Changing a minibinder against a bacterial ArsR-type protein

The target is a bacterial HTH arsR-type domain-containing protein: MLDHIYDISYIYRMIIDTGTFFSAFANEIRLRVLTLLQSQGELCVCELIHALALSQPMISRHLALLRADGLVETRRAGQWMYYRLHPEMPAWASEVLMITVEANKQHQPFCNDIQVLASMPNRPDSACCA

The starting binder, our first template, is: RRRERFEKIIEEYEDPEMEIDDELYEEAYELYERKADRYGEDDVLENGSPGLQDLLFEIDELFLRHLRR

In silico complex, binder last:
């Protein structure tokens, strides 16, 4: 069967290079971001800064790399940028992330990240800006 | 001094895979000056501010264009 004539299962999901995906997982900061987004859904920049306790430029760079790799998607609402896992992430990638998060949620740094985020003093219910 | 305050931001972009040459540095500094004029320098330097967020988004896009060849 030729690929161009057999397209019945073509799902509108992006193709993510496997090496790129696992390179993001190998980076502690990027894996922490992905873990938080998997567990929380959507987060703003201020929530990520708080949870990770890193400088905004450092977090911004890692978010840009994740965005360029197709692993996260951003939206602007008012003055603020919000991030979530890319909704068109291929099933294999989302399943690997889910397994990784579940296996490690009780281990550092991931459990601390979640606890720090949960204790954020002015955190809105599901959004950081008012 | 405005350039010194910008240097504190750019220090966070140190990466073995991305070199910041003089041309790229000056392009990023021009973005900083434009945002500082628009938002006020303190707002562009404050962690978690909308001004810093917007500045960093543009600097990151600039740097990614260089990284992607």
């Amino acid at each position: 069967m030729l690929d161009h004539i057999y397209d019945i299962s073509y799902i509108y999901r992006m193709i993510i290079d496997t090496g790129t995906f696992f390179s993001a997982f190998a980076n502690e900061i990027r894996l922490r971001v992905l873990t938080l987004l998997q567990s929380q859904g959507e987060l703003c920049v201020c929530e990520l800064i708080h949870a990770l306790a890193l400088s905004q430029p450092m977090i911004s760079r890692h978010l840009a790399l994740l965005r360029a790799d197709g692993l996260v998607e951003t939206r602007r609402a008012g003055q603020w940028m919000y991030y979530r896992l890319h909704p068109e992430m291929p099933a294999w990638a989302s399943e690997v992330l889910m397994i990784t998060v579940e296996a490690n949620k009780q281990h550092q740094p991931f459990c601390n990240d979640i606890q720090v985020l949960a204790s954020m003093p002015n955190r809105p219910d599901s959004a950081c800006c008012a | 001094r405005r350039r010194e305050r910008f240097e504190k931001i750019i220090e966070e972009y140190e990466d073995p895979e991305m070199e910041i040459d003089d041309e790229l540095y000056e392009e990023a500094y021009e973005l900083y000056e434009r945002k500082a004029d628009r938002y006020g320098e303190d707002d562009v330097l404050e962690n978690g501010s909308p001004g810093l967020q917007d500045l960093l988004f543009e600097i990151d896009e600039l740097f990614l264009r260089h990284l992607r060849r």

Every structure and outcome here is computed, and none has been confirmed by experiment.

The binder's Tyr13 rests on target Pro57, and its Met18 grazes target Arg61. Would Y13L+M18L tighten or loosen the grip on the target? Loosen it greatly, the prediction says, leaving no reliable placement for the binder. Aromatic rings stack well on proline, so losing the tyrosine may matter, though neither change is tested alone.

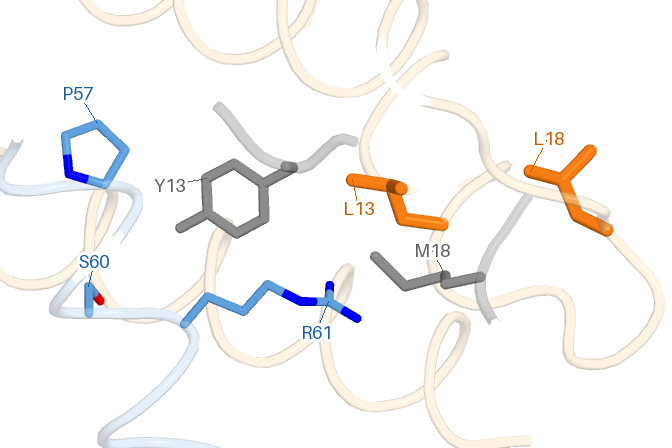
Y13L+M18L laid onto the template's pose, with old side chains gray, new ones orange, and target Pro57, Ser60 and Arg61 blue. Throughout, dashed lines are the polar contacts of just the one model drawn; the text follows the consensus of the predictions, so the two can differ.

In the binder's third helix, Asp60 hydrogen-bonds to target Ser60 and touches Ala64, while the binder's Phe63 has no lasting contact. Would D60N+F63I compromise the hold? Unlikely; the predicted hold tightens greatly, and this variant becomes the template. Asn60 bonds to the backbone of target Ser60 and lies against Arg61 and Ala64. The binder's Ile63 stays off the interface, and its Glu17 gains a salt bridge to target Arg30. A neutral amide may be easier to bury here than a charge, but the two changes share the credit.

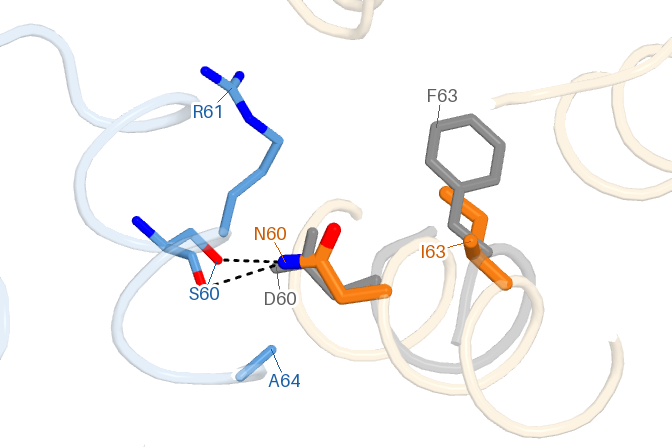
D60N+F63I, with target Ser60, Arg61 and Ala64.

The binder's Leu52 leans on target Gln56, and its Phe57 on target Arg67 and Met81. What happens to binding with L52P+F57Y? It is predicted to fall sharply. No dependable complex emerges; proline, which can distort a helix, is the likelier cause.

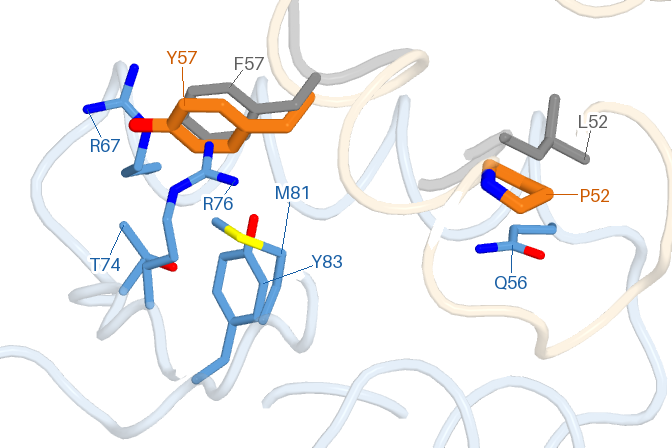
L52P+F57Y, with target Gln56, Arg67 and Met81.

The binder's Asn47 only brushes target Ile49 and Gln56, as its Arg68 does target Ala68 and Asp69. Is N47Q+R68E worse at binding than the template? No, it is predicted to be about equivalent, and the template stays. The longer Gln47 reaches the backbone of target Gln56 with a hydrogen bond, while Glu68 finds no steady partner. The added bond brings no evident net gain.

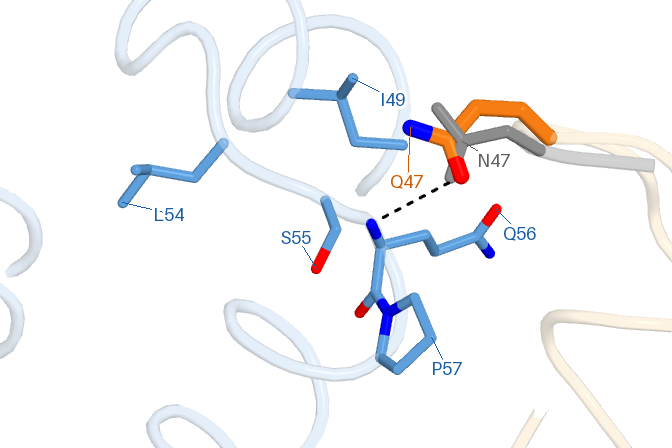
N47Q, with target Ile49 and Gln56.

Take the binder's lightly engaged Asn47 again, with Phe57, which covers target Arg67 and Met81. Does N47E+F57E sacrifice binding strength? Yes, a great deal of predicted strength. Glu47 touches target Ile49 and Gln56, and Glu57 forms a salt bridge with target Arg67 but leaves Met81. The binder's Gln53 also loses its bonds to the target backbone. A charge pair seems a poor substitute for a ring on this partly nonpolar patch.

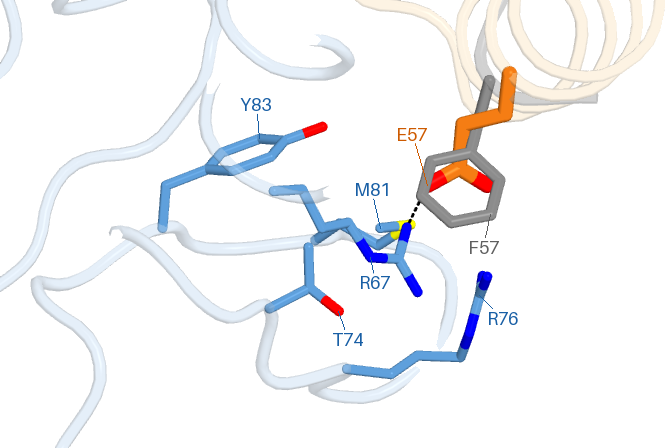
F57E, with target Arg67, Arg76 and Met81.

The binder's Leu56 nestles against target Gln56, Pro57 and Ser60, while its Asn47 skims target Gln56. Would N47Q+L56D tighten or loosen the grip? Loosen it severely, as modelled. Gln47 touches target Gln56, and Asp56 hydrogen-bonds to target Gln56 and Ser60 but abandons Pro57. Since N47Q was tolerated earlier, burying a charge in place of leucine probably does the damage.

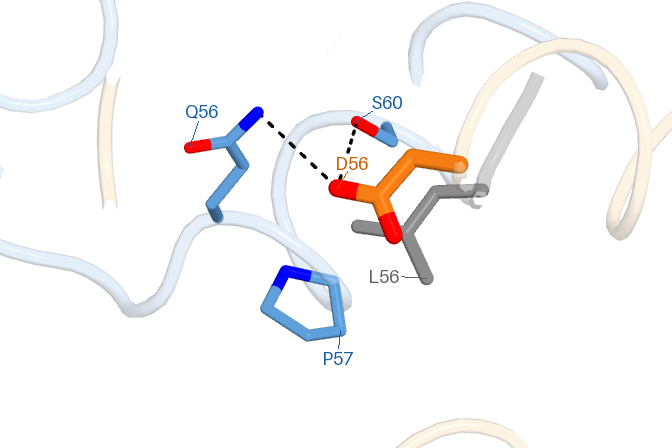
L56D, with target Gln56, Pro57 and Ser60.

The binder's Glu12 hydrogen-bonds to target Ser55 and, through its backbone, to Arg61; its Phe57 meets target Arg67 and Met81. Would E12L+F57G compromise the hold? Yes, the predicted hold suffers badly, and the binder has no convincing position. Both changes could contribute: leucine's side chain cannot hydrogen-bond, and glycine removes the ring while making the helix less stable.

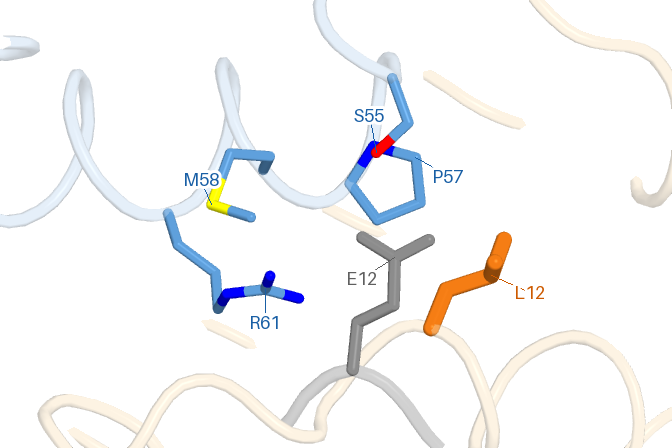
E12L, with target Ser55, Pro57 and Arg61.

The binder's Gly48 bonds through its backbone to target Gln56, and its Arg68 grazes target Ala68 and Asp69. What happens to binding with G48Y+R68F? It is expected to drop steeply. There is no trustworthy structure to inspect, but the loop may need a backbone shape that glycine adopts most easily.

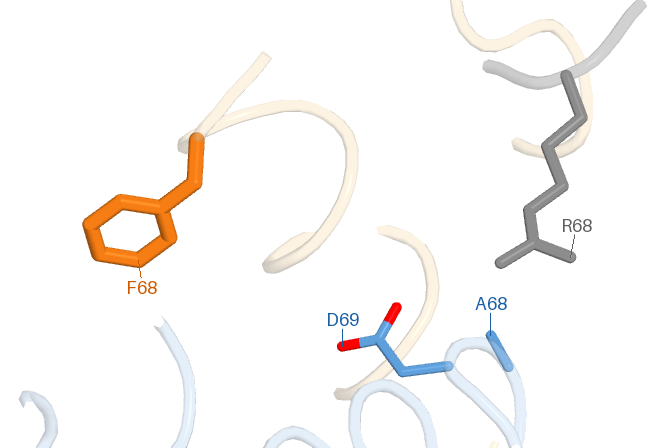
R68F laid onto the template's pose, with target Ala68 and Asp69.

The binder's Leu52 sits against target Gln56, which its Asn47 scarcely reaches. Is N47E+L52R worse at binding than the template? Yes, far worse in the prediction. Glu47 meets target Ile49 and Arg52 hydrogen-bonds to target Gln56, but the binder's Glu12 loses its bonds to target Ser55 and Arg61. New charges here may shift how the binder sits.

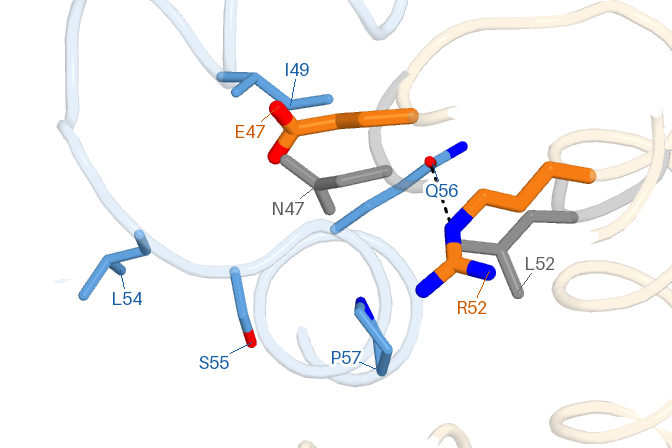
N47E+L52R, with target Ile49 and Gln56.

The binder's Gly48 and Leu56 both engage target Gln56, the leucine also covering Pro57 and Ser60. Does G48Y+L56Q sacrifice binding strength? Yes, the computed loss is large, with no settled arrangement of the two proteins. Crowding the loop and making a nonpolar contact polar are both plausible causes.

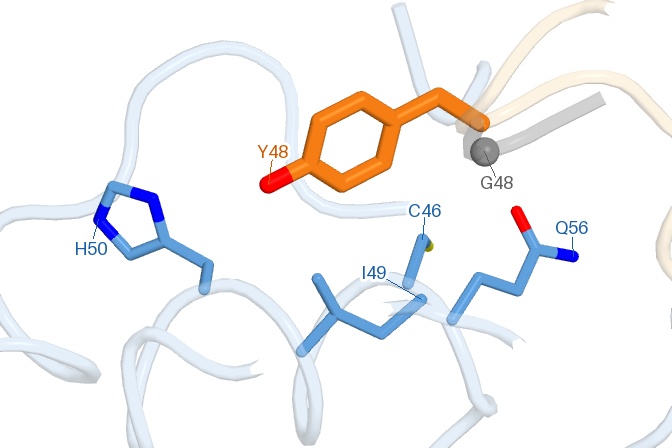
G48Y, with target Cys46, Ile49, His50 and Gln56.

The binder's Asp54 forms a salt bridge with target Arg76, near where its Phe57 meets target Arg67 and Met81. Would D54E+F57Y tighten or loosen the grip? Likely neither, by the prediction, so the template stays. Glu54 and Tyr57 keep the same partners, presumably because charge and ring survive. This also strengthens the case against proline in L52P+F57Y.

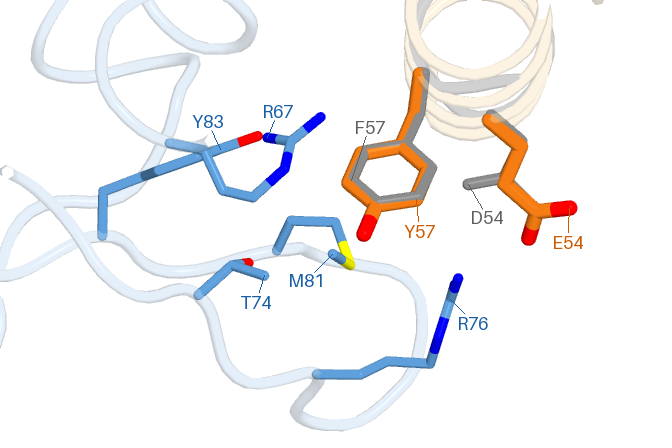
D54E+F57Y, with target Arg67, Arg76 and Met81.

The binder's Glu12 bonds to target Ser55 and Arg61, and its Asn47 brushes target Ile49 and Gln56. Would E12Q+N47I compromise the hold? Yes, the modelled hold weakens. Gln12 bonds through its backbone to target Ser55 and touches Pro57, and Ile47 meets target Ile49, but the binder's Glu17 and Met18 leave target Leu65. Losing a negative charge near target Arg61 may contribute.

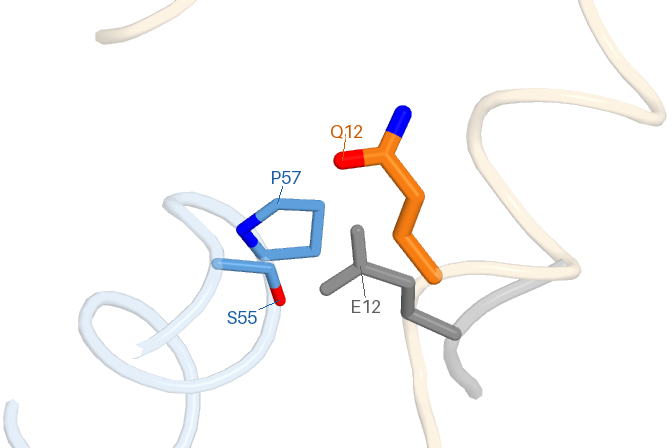
E12Q, with the old binder laid onto the new pose beside target Ser55 and Pro57.

The binder's Pro50 lies on target Gln79 and Trp80, and its Leu56 on target Gln56, Pro57 and Ser60. What happens to binding with P50D+L56F? Predicted binding goes far down. Asp50 hardly reaches target Trp80, and Phe56 keeps target Pro57 and Ser60 but loses Gln56. Aspartate probably cannot replace proline against tryptophan, and phenylalanine may be too bulky.

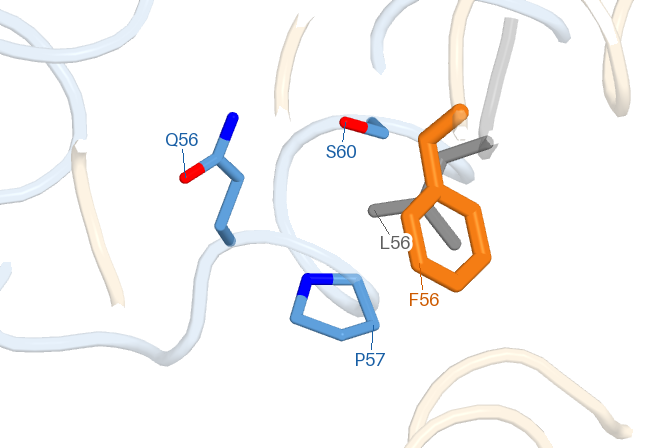
L56F, with target Gln56, Pro57 and Ser60.

The binder's Asp15 skims target Arg61 and His62, while its Gln53 hydrogen-bonds to the backbone of target Gln79 and Met81. Is D15W+Q53H worse at binding than the template? Yes, it is predicted to be worse. Trp15 covers target Arg61 and Leu65, and His53 bonds to target Ser60 and Tyr83 instead. These gains may not repay the backbone bonds, which suit glutamine's paired donor and acceptor.

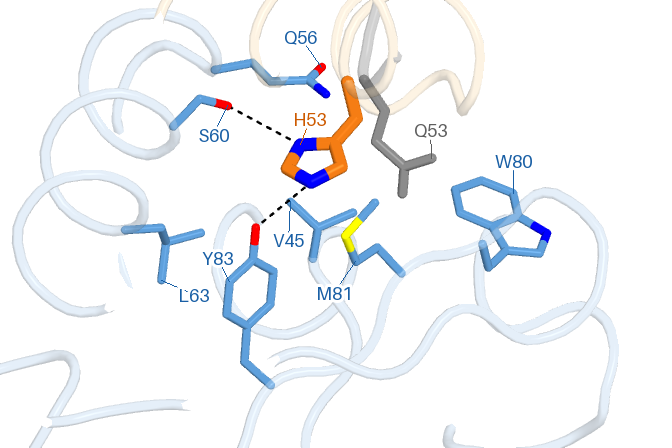
Q53H, with target Val45, Ser60, Met81 and Tyr83.

In this template, the binder's Met18 rests on target Arg61 and Leu65, and its Arg68 brushes target Ala68 and Asp69. Does M18W+R68V sacrifice binding strength? Yes, heavily, as computed. Trp18 keeps methionine's partners and Val68 has none, while the binder's Glu17 leaves target Leu65 and its Gln53 loses the bond to target Gln79. The large ring may disturb the fit, though the contacts hardly explain so big a loss.

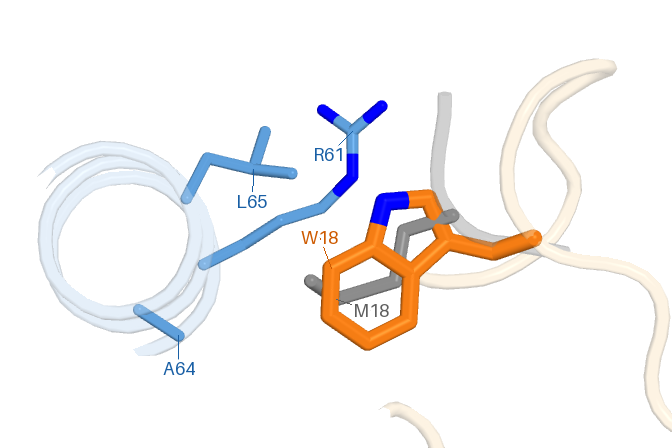
M18W, with target Arg61, Ala64 and Leu65.

Return to the binder's Glu12, bonded to target Ser55 and Arg61, and its Asn47, just reaching target Ile49 and Gln56. Would E12D+N47Q tighten or loosen the grip? Tighten it, the prediction says, and this variant becomes the template. Asp12 keeps only the backbone bond to target Arg61, while Gln47 settles against target Ile49 and Gln56. N47Q brought no gain alongside R68E, so the shorter acid or the combination may matter; the contacts leave this unresolved.

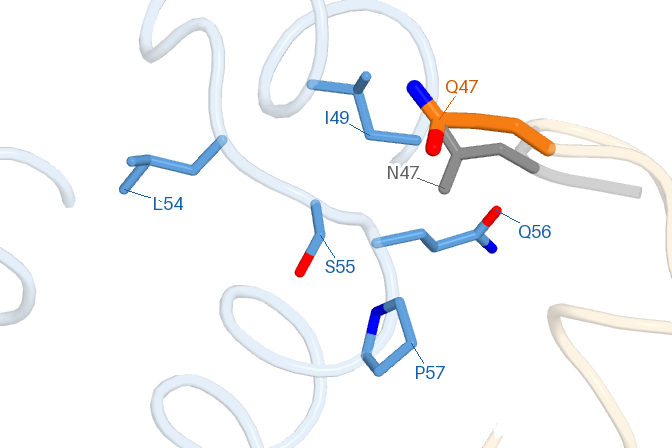
N47Q, with target Ile49, Ser55 and Gln56.

The binder's Met18 still lies on target Arg61 and Leu65, and its Ser49 grazes target Gln56 and Trp80. Would M18W+S49Y compromise the hold? Yes, a weaker hold is expected. Both new rings merely keep the old contacts, while the binder's Glu17 leaves target Leu65 and its Asn60 leaves target Arg61. Again, tryptophan may crowd its neighbors.

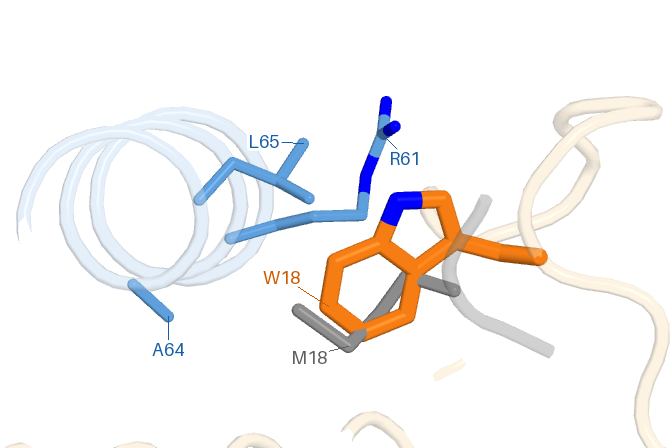
M18W, beside target Arg61, Ala64 and Leu65.

Neither Leu45, in a binder loop, nor Leu67, in its third helix, makes lasting contact with the target. What happens to binding with L45V+L67E? It is predicted to go up, and both changes enter the template. Val45 remains off the interface, but Glu67 forms a salt bridge with target Arg61. The binder's Asp12 and Tyr13 settle onto target Pro57, although its Glu17 loses target Arg30 and Leu65. The new charge pair is the likeliest reason, though valine may help shape the loop.

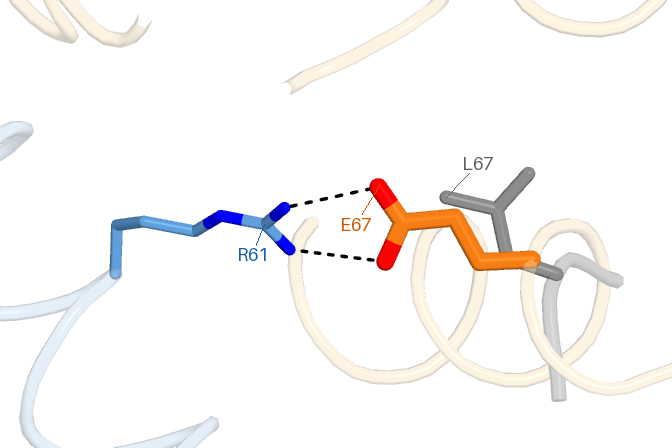
L67E, with target Arg61.

The binder's Asp12 now touches target Pro57 and bonds through its backbone to Ser55, while its Glu67 pairs with target Arg61. Is D12E+E67L worse at binding than the template? Yes, predicted binding is worse. Glu12 hydrogen-bonds to target Ser55 but leaves Pro57, and Leu67 has no partner. Since the binder's Val45 remains, its Asp12, its Glu67 or both appear to be useful.

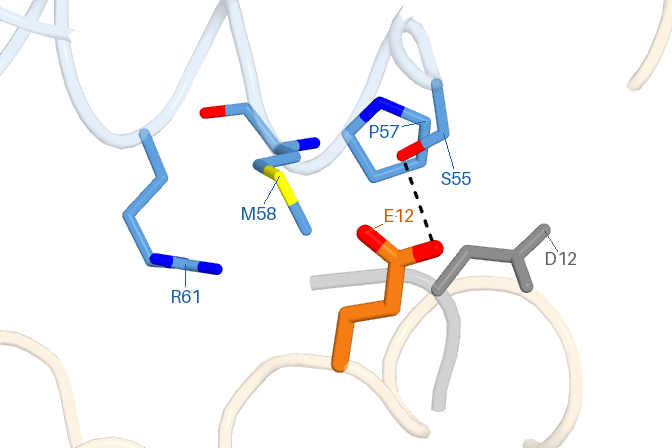
D12E, with target Ser55, Pro57, Met58 and Arg61.

The best design overall carries E12D+L45V+N47Q+D60N+F63I+L67E. Its interface is confidently modelled, and it is predicted to bind far better than the start. Its sequence is: RRRERFEKIIEDYEDPEMEIDDELYEEAYELYERKADRYGEDDVVEQGSPGLQDLLFEINELILRHERR

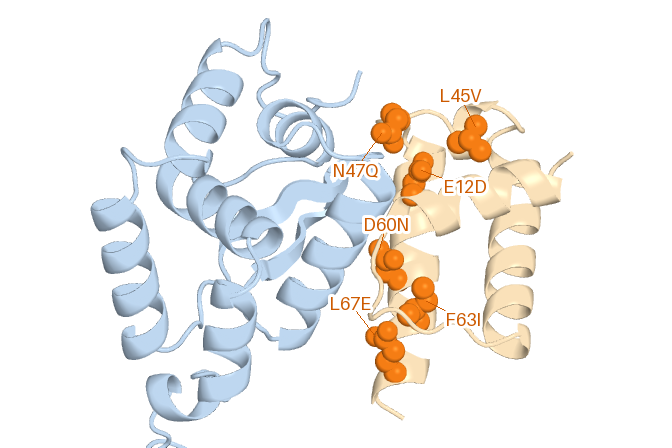
The final complex, with the target pale blue, the binder pale orange and the side chains that differ from the start as orange spheres.

What, then, does this target want? The predictions favor a binder helix with Pro50 against target Trp80, leucines at 52 and 56 around target Gln56, and Gln53 bonded to the backbone of target Gln79 and Met81. Further along, they favor phenylalanine or tyrosine at binder position 57, over target Arg67 and Met81, and a neutral amide at binder position 60, beside target Ser60. Acids suit the target's arginines: the binder's Asp15 and Glu67 pair with target Arg61, and its Glu61 with target Arg67. Outside that helix, the favored binder has Asp12 and Tyr13 on target Pro57, a flexible Met18 on target Arg61, and Gln47 and Gly48 at target Gln56.

The predictions disfavor binders with proline or arginine at 52, polar or bulkier residues at 56, no ring at 57, aspartate at 50, histidine at 53, or large rings at 18 and 48. Because the changes come in pairs, each preference is an inference, but variants that trade nonpolar packing in the middle of the interface for a hydrogen bond or salt bridge repeatedly fare worse.